# Side-chain swaps in an antibody Fv against UPF0434 protein CBD16_10100

The target was UPF0434 protein CBD16_10100 from Pseudomonadota.

Target sequence: MKKDSKDSFDVSLLDIIVCPVTKEKLSYDKKNNELLSSKANLAFPIKEGIPILLLEEARKISRS

Starting Fv, numbered sequentially along each chain: VH: EVQLVESGGGLVQPGGSLRLSCAASGFDIFYYLMNWVRQAPGKGLEWVSWIIPTAGQIYYADSVKGRFTISRDNAKNSLSLQMNSLRDEDTAVYYCARRRLNVSGGGMDVWGQGTTVTVSS VL: DIQMTQSPSSVSASVGDRVTITCRASQGIRNVLAWYQQKPGKAPKFLIYAASTLQSGVPSRFSGSGSGTDFTLTISSLQPEDFATYYCLQYSSAPYTFGGGTKVEIK

Structure prediction before any mutation:
């Protein structure tokens, strides 16, 4: 729970980055530390605060 | 040590082409939003282009759109700017700069020394 | 596009003076604003990000404030090495835009 906040994702990037598949805006999932593309059902990992916007690194989102 | 070094500047005639390179050391450019910024003699700073880590999202200033192409080579840890159809107004010092993605509100924190492009008939 | 209006364009000051530089954005940019110092023949030096956060190694006499559209850089007690040109940068949206610069000169 006590992670270094300096390694947090820079949410200001949400204004300029988009999903590489759909070109839609991404949302930040703080709990899983991921960027979500709802139309593509993909979650892109954030590693050490750096978003990894690569399809082969994305997790598929399951509807619950 | 984190460092950016630009090269490839020179004198070129209007309508000519030039390719700038930016070599990064001490960090992996894959994880950064990379930028070109220029400064004409005696003038202020002008942002030119950026490219994200995946190379799938690129943005250009209107003044260079269609003439300049930004690219990155992650294997060589380098950034490039291909400049075609050069004009007198493209005369400037060209800087590469990285934008931090791992600090809230992070800006362009590391800049190269610049390389000079002169477009003159 | 977001225009940055920086003022004043120049200021003459003495060592020890308090210097204030302002930037106004044409649209709200929250706190996504940086300040740079540039000396002739050199690349810009990163001073402040997120409007008010000092970059590591920057002297505490530099401070930034503001959010939304109105931003201020303050040098509380000007030193000889602070004579330079200062730029603000909005990096909230592309195209990124710089203010026109403020030249701080010896009085």
């Amino acid at each position: 729970m006590k992670k270094d906040s300096k390694d947090s994702f820079d949410v200001s990037l949400l204004d300029i980055i988009v999903c590489p598949v759909t070109k839609e805006k991404l949302s930040y999932d703080k709990k899983n530390n991921e960027l979500l593309s709802s139309k593509a059902n993909l979650a892109f990992p954030i590693k050490e605060g750096i978003p990894i916007l690569l399809l082969e690194e994305a997790r598929k989102i399951s509807r619950s | 040590e984190v460092q950016l070094v630009e090269s490839g500047g020179g004198l070129v005639q209007p309508g000519g082409s030039l390719r700038l390179s930016c070599a990064a050391s001490g960090f992996d450019i894959f994880y950064y939003l990379m930028n070109w910024v220029r400064q004409a003699p005696g003038k202020g700073l002008e942002w030119v282009s950026w490219i994200i880590p995946t190379a799938g999202q690129i943005y250009y200033a209107d003044s260079v759109k269609g003439r300049f192409t930004i690219s990155r080579d992650n294997a060589k840890n380098s950034l490039s700017l291909q400049m075609n159809s050069l004009r007198d107004e493209d005369t400037a010092v060209y800087y590469c700069a990285r934008r931090r993605l791992n600090v809230s509100g992070g800006g362009m924190d590391v800049w190269g020394q610049g390389t000079t492009v002169t477009v003159s008939s | 596009d977001i225009q940055m209006t920086q003022s004043p364009s120049s200021v003459s000051a003495s060592v020890g003076d308090r210097v204030t530089i302002t930037c106004r954005a044409s649209q709200g940019i929250r706190n996504v604003l940086a300040w740079y110092q540039q000396k002739p023949g050199k690349a810009p030096k990163f001073l402040i990000y997120a409007a008010s956060t000092l970059q590591s190694g920057v002297p505490s006499r530099f401070s930034g404030s503001g959010s939304g559209t109105d931003f201020t850089l303050t040098i509380s007690s000007l030193q000889p090495e602070d004579f330079a040109t200062y730029y603000c940068l909005q990096y909230s949206s592309a195209p990124y835009t710089f203010g026109g610069g403020t030249k701080v000169e010896i009085k």

All structures and binding outcomes here were computed predictions, and none was checked by experiment.

## VH isoleucine 52 to leucine, VL arginine 30 to valine

The first candidate combined VH isoleucine 52 to leucine with VL arginine 30 to valine, and was predicted to bind more weakly than the start. In CDR-H2, Ile52 had only grazed target Ile17 and Leu53, whereas Arg30 in CDR-L1 had formed a salt bridge with target Asp15. Losing that charge pair was a plausible cause, but the swaps came together and gave no reliable pose.

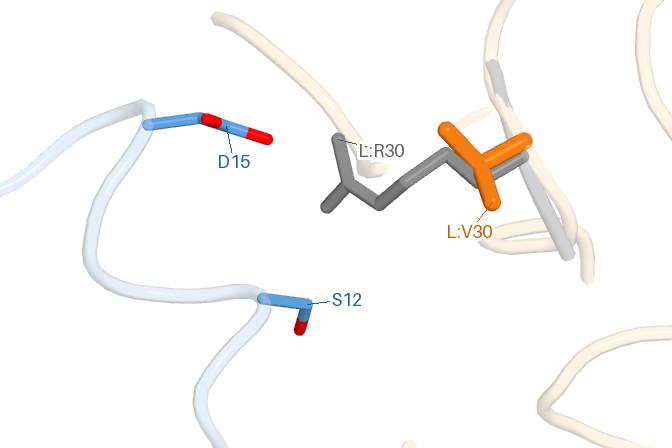
VL arginine 30 to valine, overlaid on the earlier pose, with the old side chain gray, the new one orange, and target Ser12 and Asp15 blue. Dashes in these pictures mark polar contacts in a single prediction; the text counts only contacts that most of the models share.

## VH glycine 56 to glutamate, VH arginine 99 to tyrosine

Changing VH glycine 56 to glutamate and arginine 99 to tyrosine was predicted to be damaging, so the starting design stayed. Gly56 in CDR-H2 had made no steady contact, but Arg99 in CDR-H3 had formed a salt bridge with target Asp10, hydrogen-bonded to Ser12 and rested against Leu13. Tyrosine could not supply that charge, although with two swaps and an uncertain pose the cause remained open.

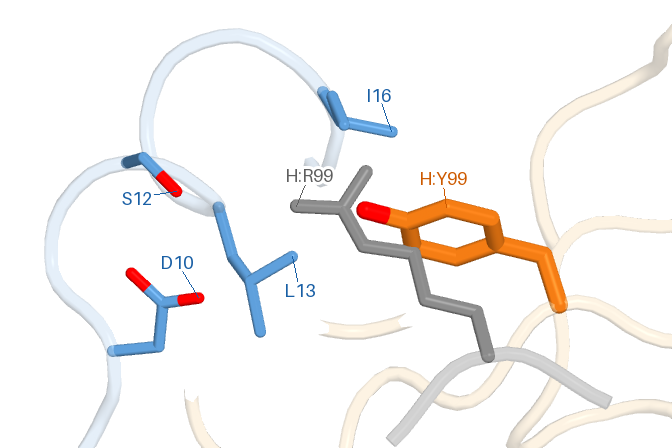
VH arginine 99 to tyrosine, with target Asp10, Ser12, Leu13 and Ile16.

## VH serine 104 to proline

With VH serine 104 changed to proline, the Fv was predicted to bind far more tightly and became the best design so far. This CDR-H3 serine had only brushed target Asp10. Proline packed against target Ser8, and VH Phe30 gained contact with target Ile52. By restricting the backbone, the proline ring may have held the loop in a shape that suited the target.

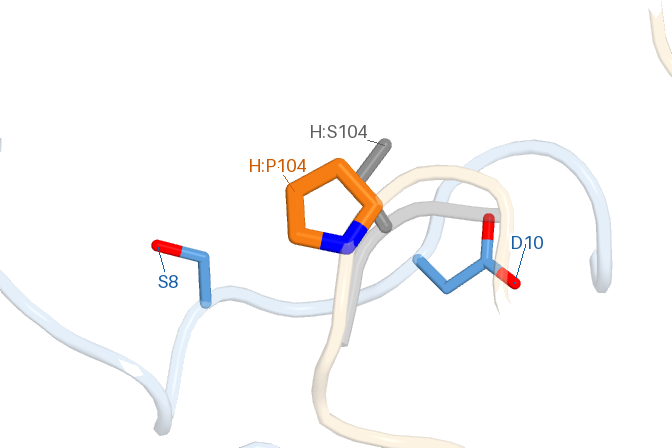
VH serine 104 to proline, with target Ser8 and Asp10.

## VL serine 92 to tyrosine

The swap of VL serine 92 to tyrosine was predicted to be severely damaging and was dropped. The small CDR-L3 serine had sat lightly beside target Ser12, Asp15 and Ile16, while tyrosine pressed against Asp15. A bulky ring may have crowded that carboxylate or screened it from water.

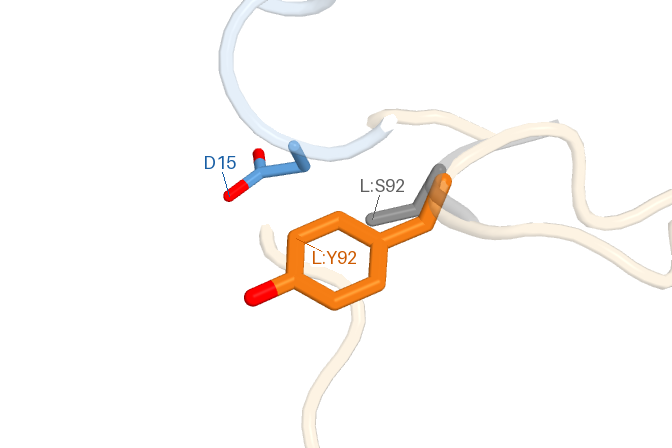
VL serine 92 to tyrosine, beside target Asp15.

## VL serine 93 to threonine, VL proline 95 to serine

Together, VL serine 93 to threonine and proline 95 to serine were predicted to be advantageous, and both were carried forward. Local contacts in CDR-L3 did not explain this: position 93 still skimmed target Asp15 and Ile16, and position 95 still had no steady partner. Elsewhere, VH Tyr31 gained a hydrogen bond to target Glu48 and VH Pro53 met target Ile50, suggesting an indirect effect.

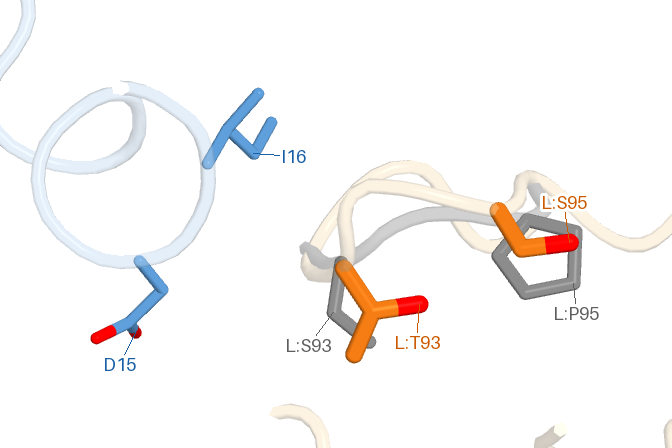
VL serine 93 to threonine and proline 95 to serine, with target Asp15 and Ile16.

## VH tyrosine 31 to lysine

The candidate carrying VH tyrosine 31 to lysine was predicted to bind more tightly and became the best design so far. In CDR-H1, tyrosine had hydrogen-bonded to target Glu48 and lain against both Glu48 and Ile50. Lysine kept the Ile50 contact and made a salt bridge with Glu48, although VH Pro53 lost its packing. A positive tip on an aliphatic stem probably suited these neighboring acidic and nonpolar residues.

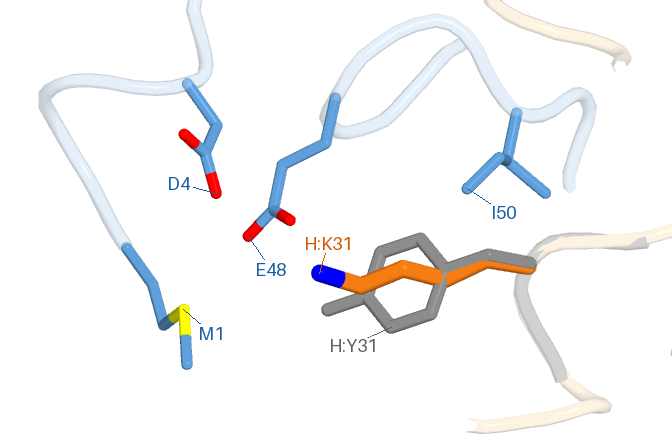
VH tyrosine 31 to lysine, with target Glu48 and Ile50.

## VH lysine 31 to phenylalanine, VH leucine 101 to threonine

Pairing VH lysine 31 to phenylalanine with leucine 101 to threonine was predicted to be damaging. Phenylalanine touched target Glu48 and Ile50 but offered no salt bridge. In CDR-H3, threonine kept the backbone bond to target Asp10 and the Leu13 contact, but traded packing against Ile50 and Pro51 for a hydrogen bond to the Gly49 backbone. Either loss could have mattered, and neither swap was kept.

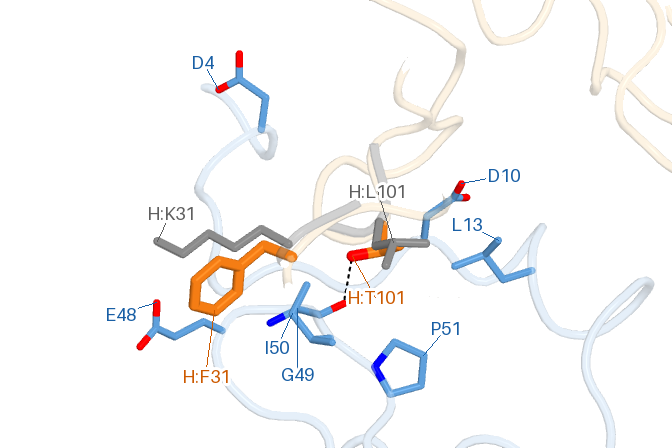
VH lysine 31 to phenylalanine and leucine 101 to threonine, with target Asp10, Leu13 and Glu48 through Pro51.

## VL alanine 94 to aspartate

VL alanine 94 to aspartate was predicted to be tolerated, with no clear gain, and was not retained. Alanine in CDR-L3 had grazed target Ile16, and aspartate grazed Asp15 too. VH Gln57 added contacts with target Ile16 and Ile17, perhaps offsetting the loss of the VH Lys31 salt bridge and VH Phe30 packing.

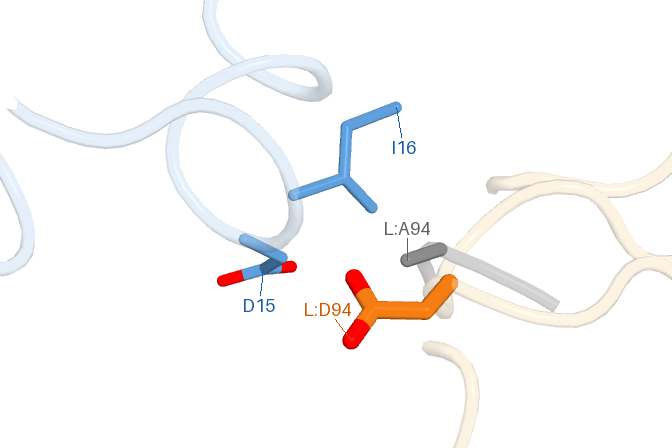
VL alanine 94 to aspartate, near target Asp15 and Ile16.

## VH glutamine 57 to isoleucine

After VH glutamine 57 was changed to isoleucine, the Fv was predicted to bind more weakly than the best design so far. Both side chains lay against target Val18 from CDR-H2, but only glutamine could hydrogen-bond to its backbone. That bond probably mattered, although VH Phe30 also lost contact with target Ile52.

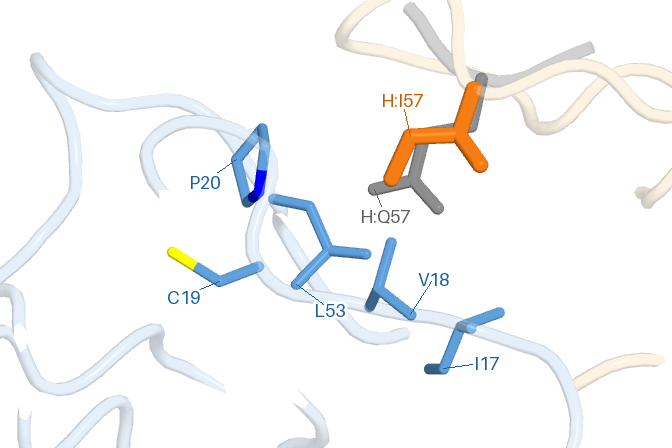
VH glutamine 57 to isoleucine, with target Ile17 through Pro20 and Leu53.

## VH glycine 106 to histidine

Swapping VH glycine 106 to histidine was predicted to be damaging, so glycine stayed. Its backbone had hydrogen-bonded to target Asp10, which histidine scarcely reached. The backbone bonds from VH Leu101 to target Asp10 and VH Val103 to target Ser8 also disappeared, suggesting that CDR-H3 needed glycine's small size or flexibility here.

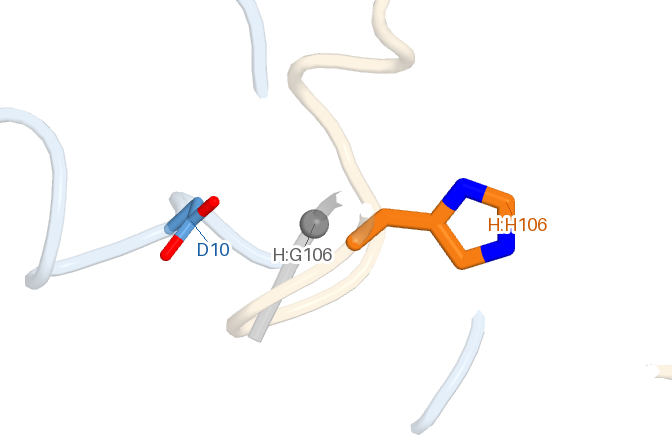
VH glycine 106 to histidine, beside target Asp10.

## VH lysine 31 to leucine

A candidate with only VH lysine 31 to leucine was predicted to bind more weakly and was set aside. Leucine preserved the packing against target Ile50 but lost the Glu48 salt bridge, and no other contact changed. This pointed to lysine's charge as the source of its advantage.

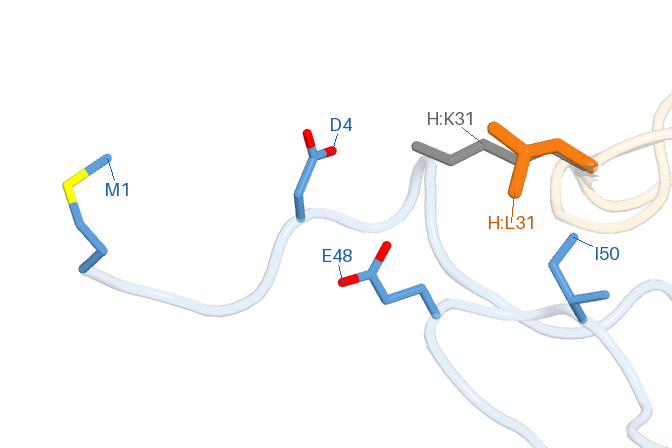
VH lysine 31 to leucine, with target Glu48 and Ile50.

## VH lysine 31 to methionine, VH asparagine 102 to glutamine

The combination of VH lysine 31 to methionine and asparagine 102 to glutamine was predicted to be damaging and was discarded. Methionine kept contact with target Ile50 without the salt bridge. In CDR-H3, Asn102 had hydrogen-bonded to target Asp7 and paired backbones with Ser8, whereas the longer glutamine bonded to the Glu48 backbone. VH Pro104 also left target Ser8. The two swaps' contributions could not be separated.

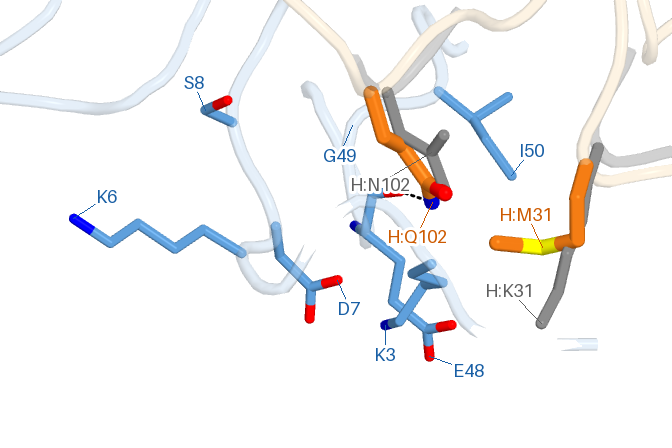
VH lysine 31 to methionine and asparagine 102 to glutamine, with target Asp7, Ser8 and Glu48 through Ile50.

## VL tyrosine 91 to phenylalanine

Predicted binding was essentially unchanged by VL tyrosine 91 to phenylalanine, and tyrosine stayed. Neither ring in CDR-L3 steadily engaged the target, so the hydroxyl appeared dispensable. VH Leu101 and Asn102 shed some contacts while VH Pro53 gained one, with no evident net effect.

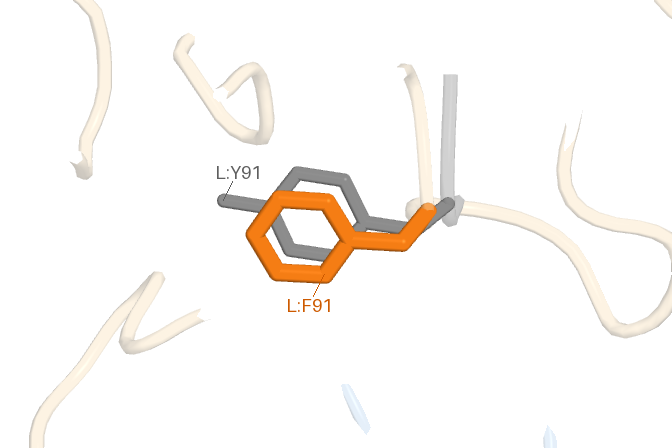
VL tyrosine 91 to phenylalanine, with no target residue near enough to draw.

## VH glutamine 57 to methionine

The Fv with VH glutamine 57 to methionine was predicted to bind more weakly, so glutamine remained. Methionine reached target Ile17 as well as Val18 but, like isoleucine, lost the backbone hydrogen bond and the VH Phe30 contact. Extra nonpolar packing apparently could not replace the amide.

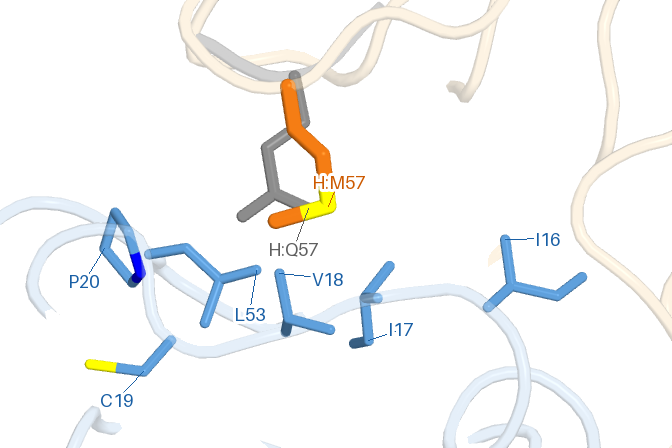
VH glutamine 57 to methionine, with target Ile16 through Pro20 and Leu53.

## VH arginine 100 to tyrosine

VH arginine 100 to tyrosine was predicted to be damaging and went no further. Arginine had made only glancing contact with target Asp10, and tyrosine settled against Met1. Along CDR-H3, however, Asn102 and Val103 lost their backbone bonds to target Ser8, and Gly106 lost its bond to target Asp10. The arginine may therefore have supported the loop's shape.

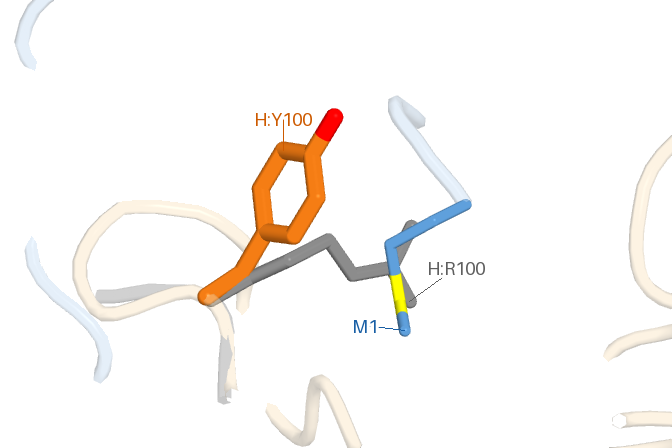
VH arginine 100 to tyrosine, beside target Met1.

## VH valine 103 to tyrosine

Changing VH valine 103 to tyrosine gave a candidate predicted to bind more weakly than the best design so far. Tyrosine kept valine's backbone bond to target Ser8 and added packing against Asp4, Ser5 and Ser8. The cost seemed to fall on its CDR-H3 neighbors: Asn102 lost its backbone bond to target Ser8, Pro104 its packing there, and Gly105 its bond to target Asp10.

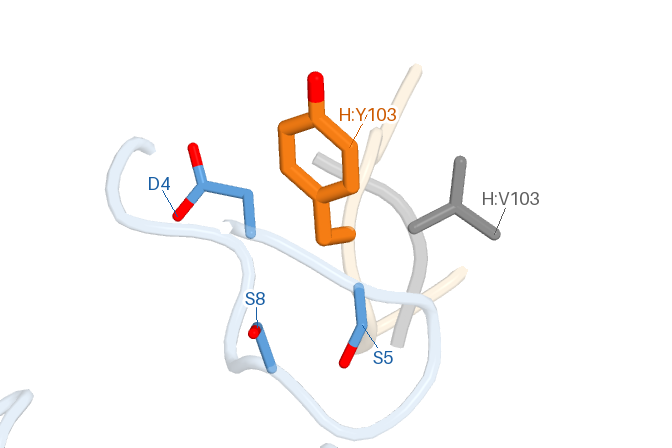
VH valine 103 to tyrosine, with target Asp4, Ser5 and Ser8.

## VH asparagine 102 to glycine

Trimming VH asparagine 102 to glycine was predicted to be strongly damaging. The hydrogen bonds to target Asp7 and Ser8 and the packing against Asp7 and Gly49 gave way to faint contacts. VH Pro104 also left target Ser8, and VH Gly105 and Gly106 both released target Asp10. Glycine probably removed an anchor and loosened the loop at once.

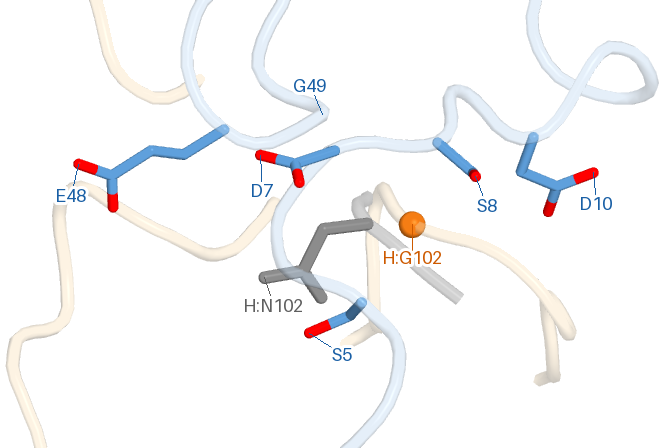
VH asparagine 102 to glycine, with target Asp7, Ser8, Asp10 and Gly49.

## The final design and what the predictions favored

The best design overall carried VH serine 104 to proline, VH tyrosine 31 to lysine, VL serine 93 to threonine and VL proline 95 to serine. It was predicted to bind far more tightly than the start, with a confidently modelled interface.

Final Fv: VH: EVQLVESGGGLVQPGGSLRLSCAASGFDIFKYLMNWVRQAPGKGLEWVSWIIPTAGQIYYADSVKGRFTISRDNAKNSLSLQMNSLRDEDTAVYYCARRRLNVPGGGMDVWGQGTTVTVSS VL: DIQMTQSPSSVSASVGDRVTITCRASQGIRNVLAWYQQKPGKAPKFLIYAASTLQSGVPSRFSGSGSGTDFTLTISSLQPEDFATYYCLQYSTASYTFGGGTKVEIK

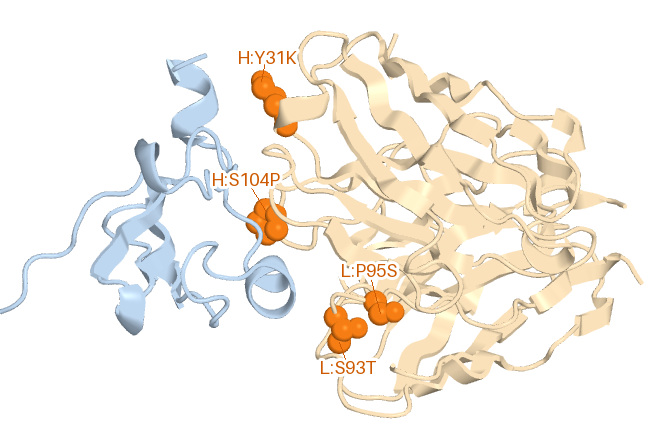
The final complex, with the target pale blue, the binder pale orange and side chains that differ from the start as orange spheres.

Above all, the predictions favored a CDR-H3 that hydrogen-bonded along target Asp7, Ser8 and Asp10, largely through its backbone. In VH, that meant asparagine at 102, compact valine at 103, proline at 104 and glycine at 106, with Arg100 as a likely support. Outside that loop, they favored a long, positive side chain at VH 31 for target Glu48 and Ile50, and a hydrogen-bonding amide at VH 57 for the target Val18 backbone.

The favored design also kept VH Arg99 and VL Arg30 against target Asp10 and Asp15, respectively, and nonpolar VH Leu101 against target Leu13, Ile50 and Pro51, though these three were changed only in paired swaps. VH Phe30, Trp50 and Thr54 and VL Val32 supplied further packing and were never varied.

The predictions disfavored replacing polar partners with purely nonpolar side chains, and putting bulky rings at VL 92 or VH 100, 103 or 106. Added packing did not compensate when it came with a loss of the backbone hydrogen bonds between CDR-H3 and the target.